Designing a nanobody against a bacterial peptidase C-terminal domain protein

The target is a peptidase C-terminal archaeal/bacterial domain-containing protein from Pseudomonadota.

Target sequence: MIKSLTVSMAMLALVAPALAQDGIRIVAVQFARGASSAAMKGSIKGDEAVDYTVRVRAGQTLTVRLTTGNRSGYFNVTAPGADVAIFNGSISGKRFSVTIPSTGTYVVRVYLMRNAARRNDTANYTLNVAIL

Starting nanobody, numbered sequentially rather than by an antibody scheme: EVQLVESGGGLVQPGGSLRLSCAASDYIFSKSNMGWYRQAPGKGREFVAAILSSGTGFYADSVKGRFTISRDNSKNTVYLQMNSLRAEDTAVYYCAANRNAYHGSVYWGQGTQVTVSS

Computed backbone of the complex, before any changes:
């Protein structure tokens, strides 16, 4: 039985065929067998952004942490059905931990602050997502 | 142009309660997820709570069970009921309106001081 390696989807996942409307890359967060967290490395430059989608059930705690050497790299969290983020990392730093009240797909967007984006900065990062 | 006005801060003893209010313009209120952030001296701002237009509330783990966010759409006002206050809750509390899923256009109030002290 070959269960070993859909791993290629977890860390370097290709954009789904229903492409991002704004040219933003979409990555589905996948956890290794038995794991409740995933670490995803990536790189963004300028106006680039990556959307990490994660399915969370009500009552679970969603934890998101961004580690990057570029202090202008942040993430937002958007609840299912909302067009606007519930958490803006540019305000409150690089860590989010919330017990989720509504089951659905949450979107974690990694991006550069506008000034750094205009300077065409690069952020290399690790995004940690955990569902507990 | 941004019209977010906080009120309700003050000095309270540990274990006490306060209710913060944030009045917003109709334009801001109707198109934003509203929320509360706080900043203690020498620290960055941290997320406290957010509320969707549907009324669904999200809370930082540090305040869950003690704080309740709510909204009154007829008054374009968001509230933060803070119970069981602790010394570590001492901070300036800012109302915020998050209007953008991208590069974070966030509107801020001037903040209201909450001090929890004996």

All structures and outcomes here are computed predictions, not laboratory measurements.

1. Q: How does the starting design, our initial template, fare with alanine in place of Gly57 in CDR2 and, in CDR3, serine in place of Ala101, tyrosine in place of His103 and threonine in place of Val106? A: It ranks worse, so the template stays. In the template, Gly57 grazes target Pro101, the Ala101 backbone hydrogen-bonds to target Asn76, His103 rests on target Arg114, and Val106 meets target Asn88 and Ile91. The variant cannot be placed reliably, and no single substitution can be blamed.

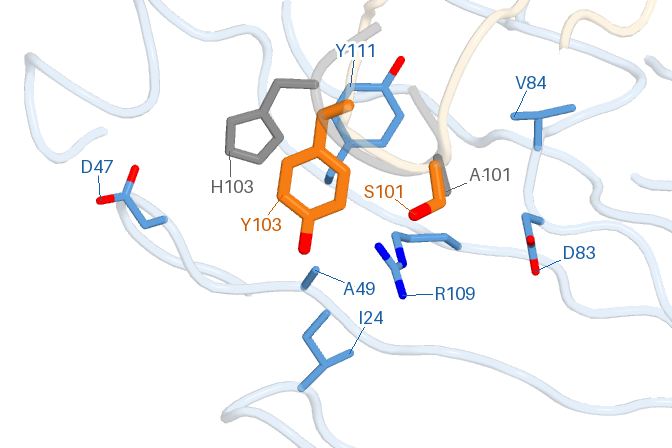
Tyrosine in place of His103 and serine in place of Ala101 near target Asp47, Arg109 and Tyr111, with old side chains gray, new ones orange and target residues blue. In every panel, a dashed line is a polar contact in that particular model; the discussion ignores those that don't recur across predictions.

2. Q: What follows from lysine in place of Asn100 and arginine in place of His103, both in CDR3? A: Predicted binding is stronger, and both enter the template. Asn100 only brushes target Asn76 and Val84, whereas Lys100 forms a backbone-to-backbone hydrogen bond with target Ala85. Where histidine leans on target Arg114, Arg103 bonds to it through its own backbone and reaches further across the target, salt-bridging Asp47, packing against Tyr111 and hydrogen-bonding to the Leu112 backbone. A long, positive side chain probably suits this acidic spot, though the round isolates neither substitution.

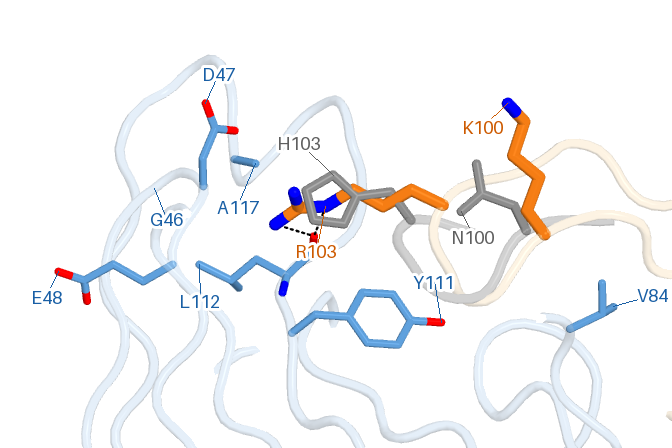
Arginine in place of His103 and lysine in place of Asn100, with target Asp47, Val84, Tyr111 and Leu112.

3. Q: What about leucine in place of Phe58 in CDR2, with isoleucine in place of Val106 in CDR3? A: The pair ranks far worse and is dropped. Phe58 covers a hydrophobic target patch of Ala79, Ile86, Val98, Pro101 and Tyr106, while Val106 touches target Ile91. No dependable pose emerges. Leucine may cover the patch less fully than a flat ring, but Ile106 could also contribute.

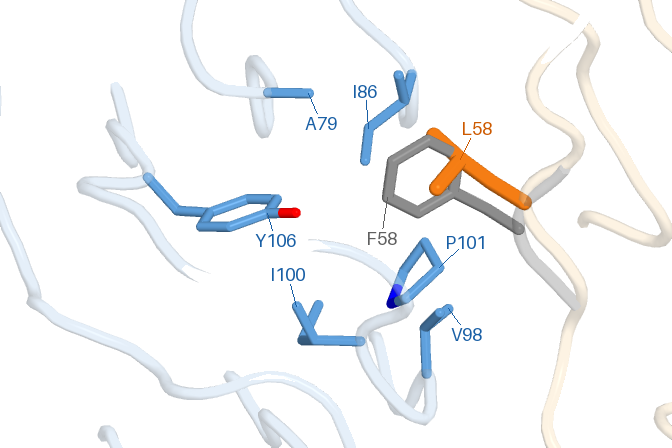
Leucine in place of Phe58, with target Ala79, Ile86, Val98, Pro101 and Tyr106.

4. Q: How does the template respond to valine in place of Leu52 in CDR2 and aspartate in place of Asn98 in CDR3? A: The variant is a poorer predicted binder and is not kept. Leu52 lies against target Ile86, which the shorter valine hardly reaches. Asp98 hydrogen-bonds to target Asn88 instead of the Ala85 backbone, and binder Lys100 also loses its bond to Ala85. One possible cause is that aspartate lacks asparagine's hydrogen-bond donor.

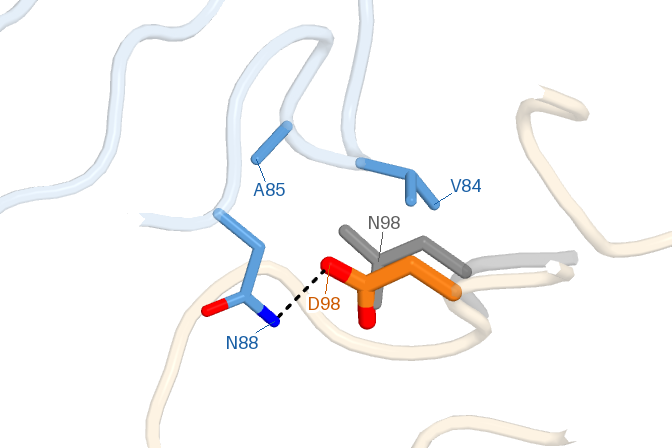
Aspartate in place of Asn98, with target Val84, Ala85 and Asn88.

5. Q: What does lysine in place of Tyr102 do in CDR3? A: It is predicted to strengthen binding and joins the template. Tyrosine lies against target Arg109 and Tyr111. Lysine instead contacts target Ile24, hydrogen-bonds to the target's Asp47 backbone and bonds to Arg109 through its own backbone. Nearby, binder Lys100 trades its bond with target Ala85 for a salt bridge to Asp83, so the benefit may combine favorable charge with a resettled loop.

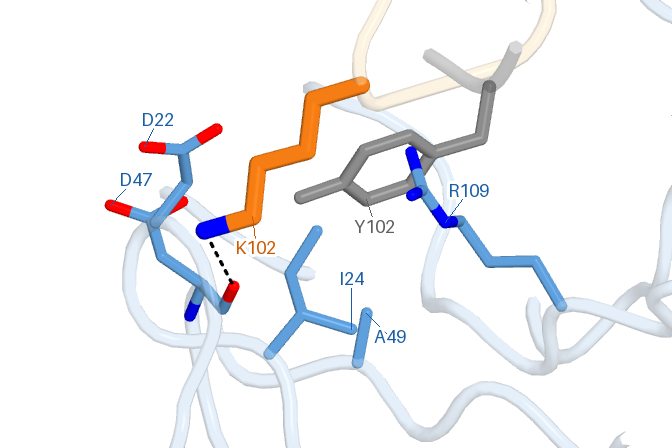
Lysine in place of Tyr102 near target Ile24, Asp47 and Arg109, with the old binder laid onto the new pose.

6. Q: What happens with isoleucine in place of Leu52 in CDR2 and, in CDR3, isoleucine in place of Asn98, serine in place of Ala101 and threonine in place of Val106? A: The design ranks better, and all four carry forward. Ile98 gives up asparagine's bond to the target backbone but nestles against target Val84, Ala85 and Phe87, plausibly a good hydrophobic match. Thr106 replaces valine's packing against target Asn88 and Ile91 with a hydrogen bond to Asn88, which the backbone of binder Gly104 now also engages. Position 52 leaves target Ala79 and just skims Ile86, while Ser101, like alanine, scarcely meets target Arg109. The credit belongs to the group.

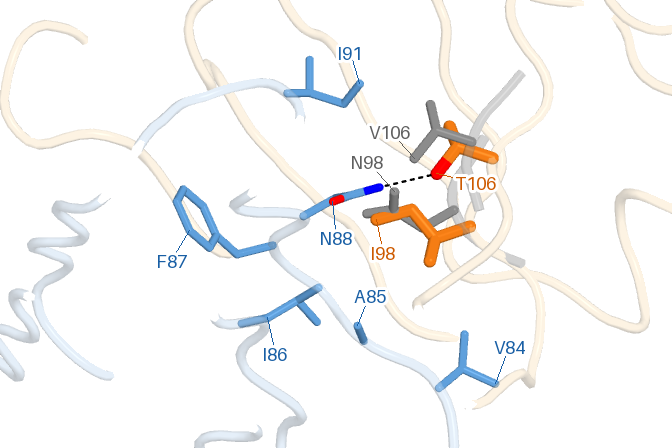
Isoleucine in place of Asn98 and threonine in place of Val106, with target Val84, Ala85, Phe87 and Asn88.

7. Q: What is the effect of alanine in place of Gly57 alone? A: This CDR2 substitution is predicted to be damaging, so glycine stays. Both residues only graze target Pro101, and the contacts do not explain the result.

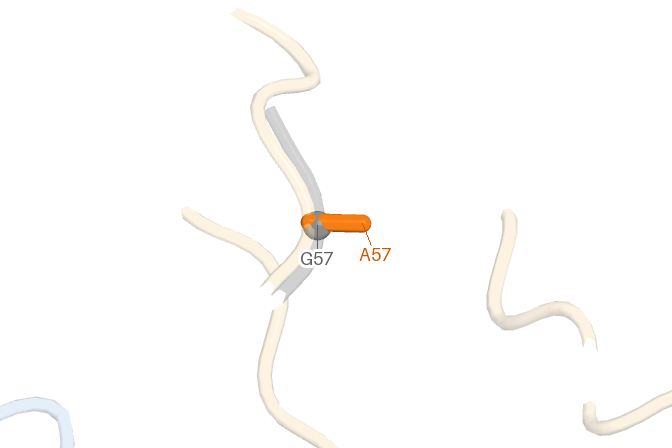
Alanine in place of Gly57, with no target residue close enough to draw.

8. Q: And alanine in place of Gly57 together with arginine in place of Ser53, also in CDR2? A: The pair is predicted to be tolerated, ranking about level with the template, which is retained. Neither residue at 53 holds a steady target contact, and position 57 still grazes target Pro101. Comparison with round 7 suggests that arginine offsets alanine's cost, by a route the contacts do not reveal.

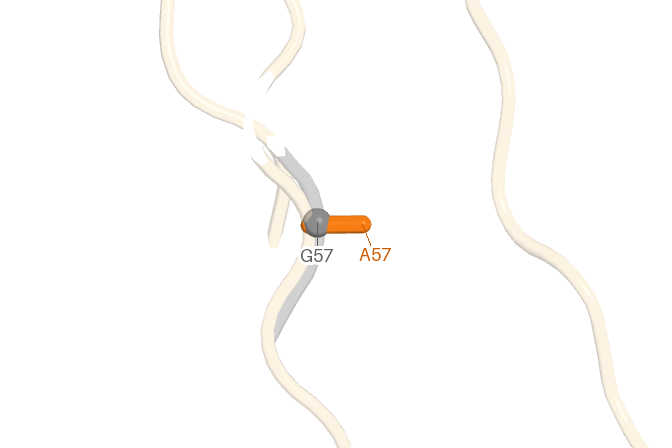
Alanine in place of Gly57 in this round, with no target residue within drawing range.

9. Q: How does glutamine in place of Lys102 fare in CDR3? A: Predicted binding is much weaker, and lysine remains. Glutamine preserves the backbone bond to target Arg109 but loses the contact with target Ile24 and the bond to the Asp47 backbone. Since lysine outranks both tyrosine and glutamine, this site seems to favor a long, flexible side chain with a positive tip.

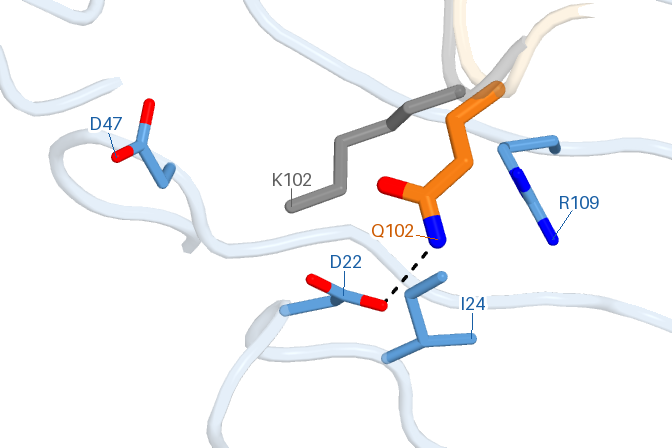
Glutamine in place of Lys102, with target Asp22, Ile24, Asp47 and Arg109.

10. Q: What comes of glutamine in place of Phe58 in CDR2? A: It ranks far worse, leaving the template unchanged. Phenylalanine spans target Ala79, Ile86, Val98, Pro101 and Tyr106, and with this substitution alone the binder has no convincing placement. A polar amide is probably a poor match for that largely nonpolar surface.

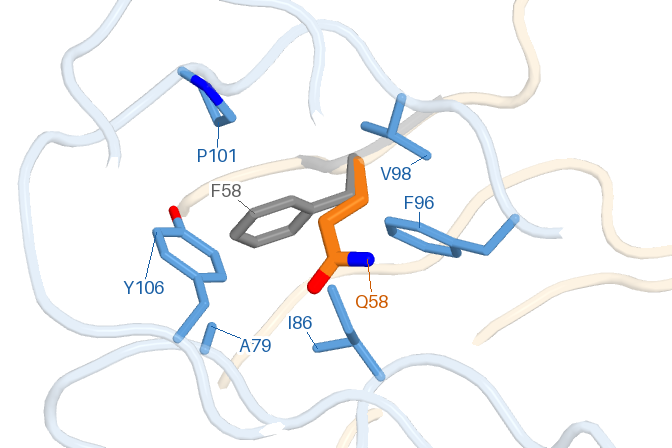
Glutamine in place of Phe58 near target Ile86, Val98, Pro101 and Tyr106, with the variant laid onto the earlier design's pose.

11. Q: What if CDR2 takes threonine in place of Ile52 and leucine in place of Tyr59, while CDR3 takes glutamate in place of Lys100 and asparagine in place of Thr106? A: The set is predicted to weaken binding and is discarded. Positions 52 and 59 remain marginal contacts. Glu100 loses lysine's salt bridge to target Asp83, and Asn106 rests on target Ile91 instead of hydrogen-bonding to Asn88. Reversing the charge beside an aspartate is a plausible cost, though it is not tested alone.

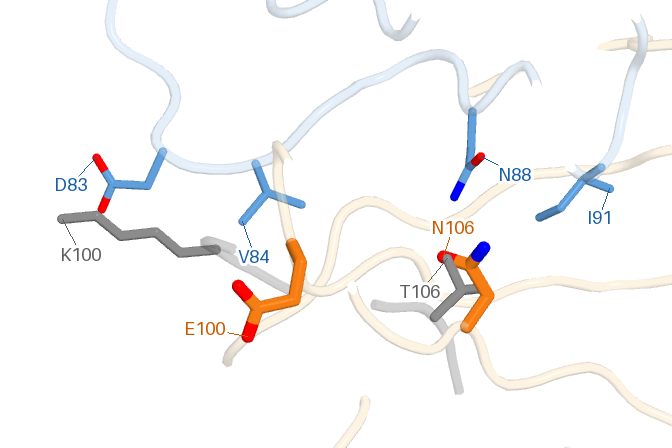
Glutamate in place of Lys100 and asparagine in place of Thr106, with target Asp83, Val84, Asn88 and Ile91.

12. Q: How do isoleucine in place of Ala50, tyrosine in place of Ile52 and phenylalanine in place of Thr56 in CDR2 combine with glutamine in place of Lys102 in CDR3? A: They give a far poorer predicted binder, and none is kept. In the template, Ala50 sits against target Ile86, Ile52 skims it, and Thr56 meets target Pro101. The variant's pose is too uncertain to read. Bulkier side chains might crowd CDR2, but Gln102 already ranks far worse alone, so their role is unclear.

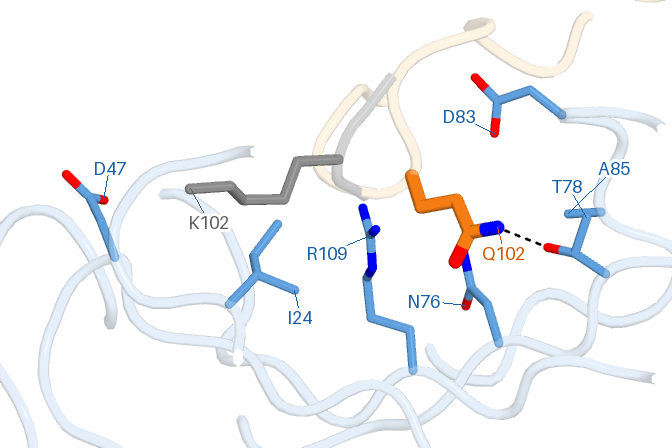
Glutamine in place of Lys102, with target Ile24, Asp47, Asn76 and Arg109.

13. Q: What results from tyrosine in place of Asn33 in CDR1 and methionine in place of Phe58 in CDR2? A: Predicted binding is far weaker, so the template stands. Asn33 lies against target Val84 and Ala85 and hydrogen-bonds to their backbone, while Phe58 covers the hydrophobic patch. With no trustworthy pose for the variant, we can only infer that tyrosine may be too bulky, or methionine an inadequate stand-in for the ring.

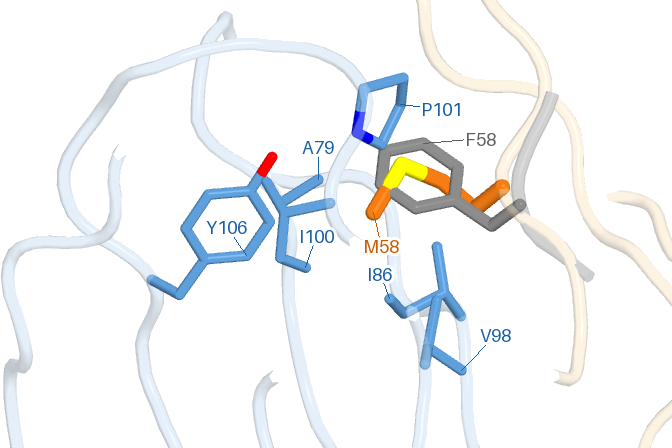
Methionine in place of Phe58, with target Ala79, Ile86, Val98, Pro101 and Tyr106.

14. Q: What about glutamine in place of Asn33 in CDR1, isoleucine in place of Thr56 in CDR2 and, in CDR3, lysine in place of Arg99 and serine in place of Gly104? A: This design ranks worse and is set aside. Gln33 still touches target Val84 and Ala85 but no longer bonds to their backbone, perhaps because it is longer. Ile56 adds contact with target Ser102, and position 99 stays peripheral. Ser104 bonds to target Asn76, whereas glycine's backbone engages Asn88. Binder Lys100 also loses its salt bridge to target Asp83, so several losses may contribute.

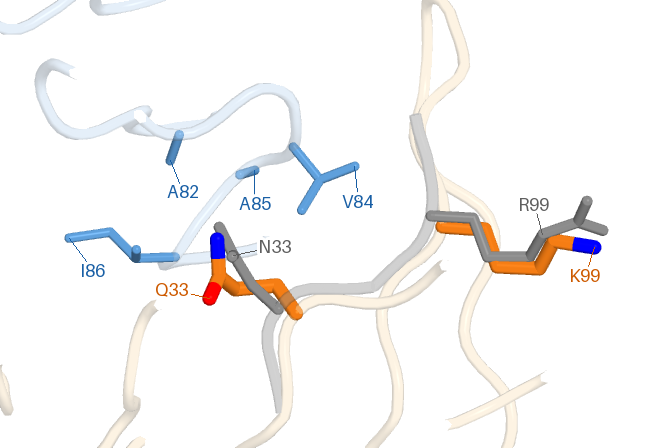
Glutamine in place of Asn33 and lysine in place of Arg99, with target Ala82, Val84, Ala85 and Ile86.

15. Q: How does the template fare with tryptophan in place of Asn33 in CDR1 and aspartate in place of Phe58 in CDR2? A: The pair is predicted to be severely damaging and is not adopted. No reliable complex is found. Tryptophan probably cannot reproduce asparagine's close bonding to target Val84 and Ala85, and aspartate would put a charge on the hydrophobic patch that phenylalanine covers. Their effects cannot be separated.

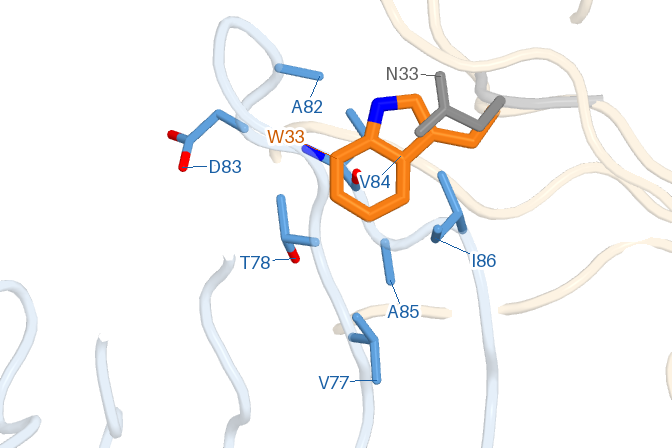
Tryptophan in place of Asn33 near target Asp83, Val84, Ala85 and Ile86, with the variant laid onto the earlier design's pose.

The best design overall is the template from round 6, which ranks far better than the start and has a confidently predicted interface. It carries Ile52, Ile98, Lys100, Ser101, Lys102, Arg103 and Thr106.

Final sequence: EVQLVESGGGLVQPGGSLRLSCAASDYIFSKSNMGWYRQAPGKGREFVAAIISSGTGFYADSVKGRFTISRDNSKNTVYLQMNSLRAEDTAVYYCAAIRKSKRGSTYWGQGTQVTVSS

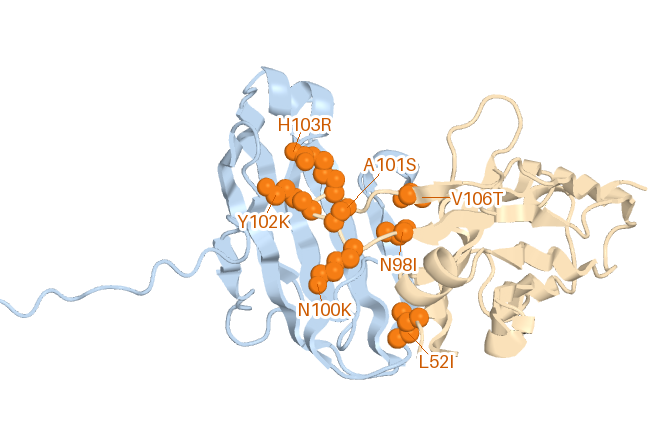
The whole final complex, with the target pale blue, the binder pale orange and side chains that differ from the start as orange spheres.

The predictions favor a binder with long, positive side chains in CDR3: Lys100 beside target Asp83, and Lys102 and Arg103 around target Asp47. They also favor phenylalanine at 58, over the target's hydrophobic patch around Ile86, Val98 and Tyr106. Among these, Lys102 and Phe58 have the clearest support, because each is tested alone.

Along the target stretch from Val84 to Asn88, grouped substitutions suggest a compact amide at binder position 33, a hydrophobic isoleucine at 98, glycine at 104 and a hydrogen-bonding threonine at 106. The binder's framework also contributes, though it is never varied: Tyr37, Arg45 and Trp108 meet target Ile91, Phe47 meets target Phe87, and Asp61 bonds to target Ser97.

The predictions argue most firmly against replacing the ring at 58 or the lysine at 102, and also disfavor alanine alone at 57. With less certainty, they advise avoiding acidic residues at 98 or 100 and larger side chains at 33.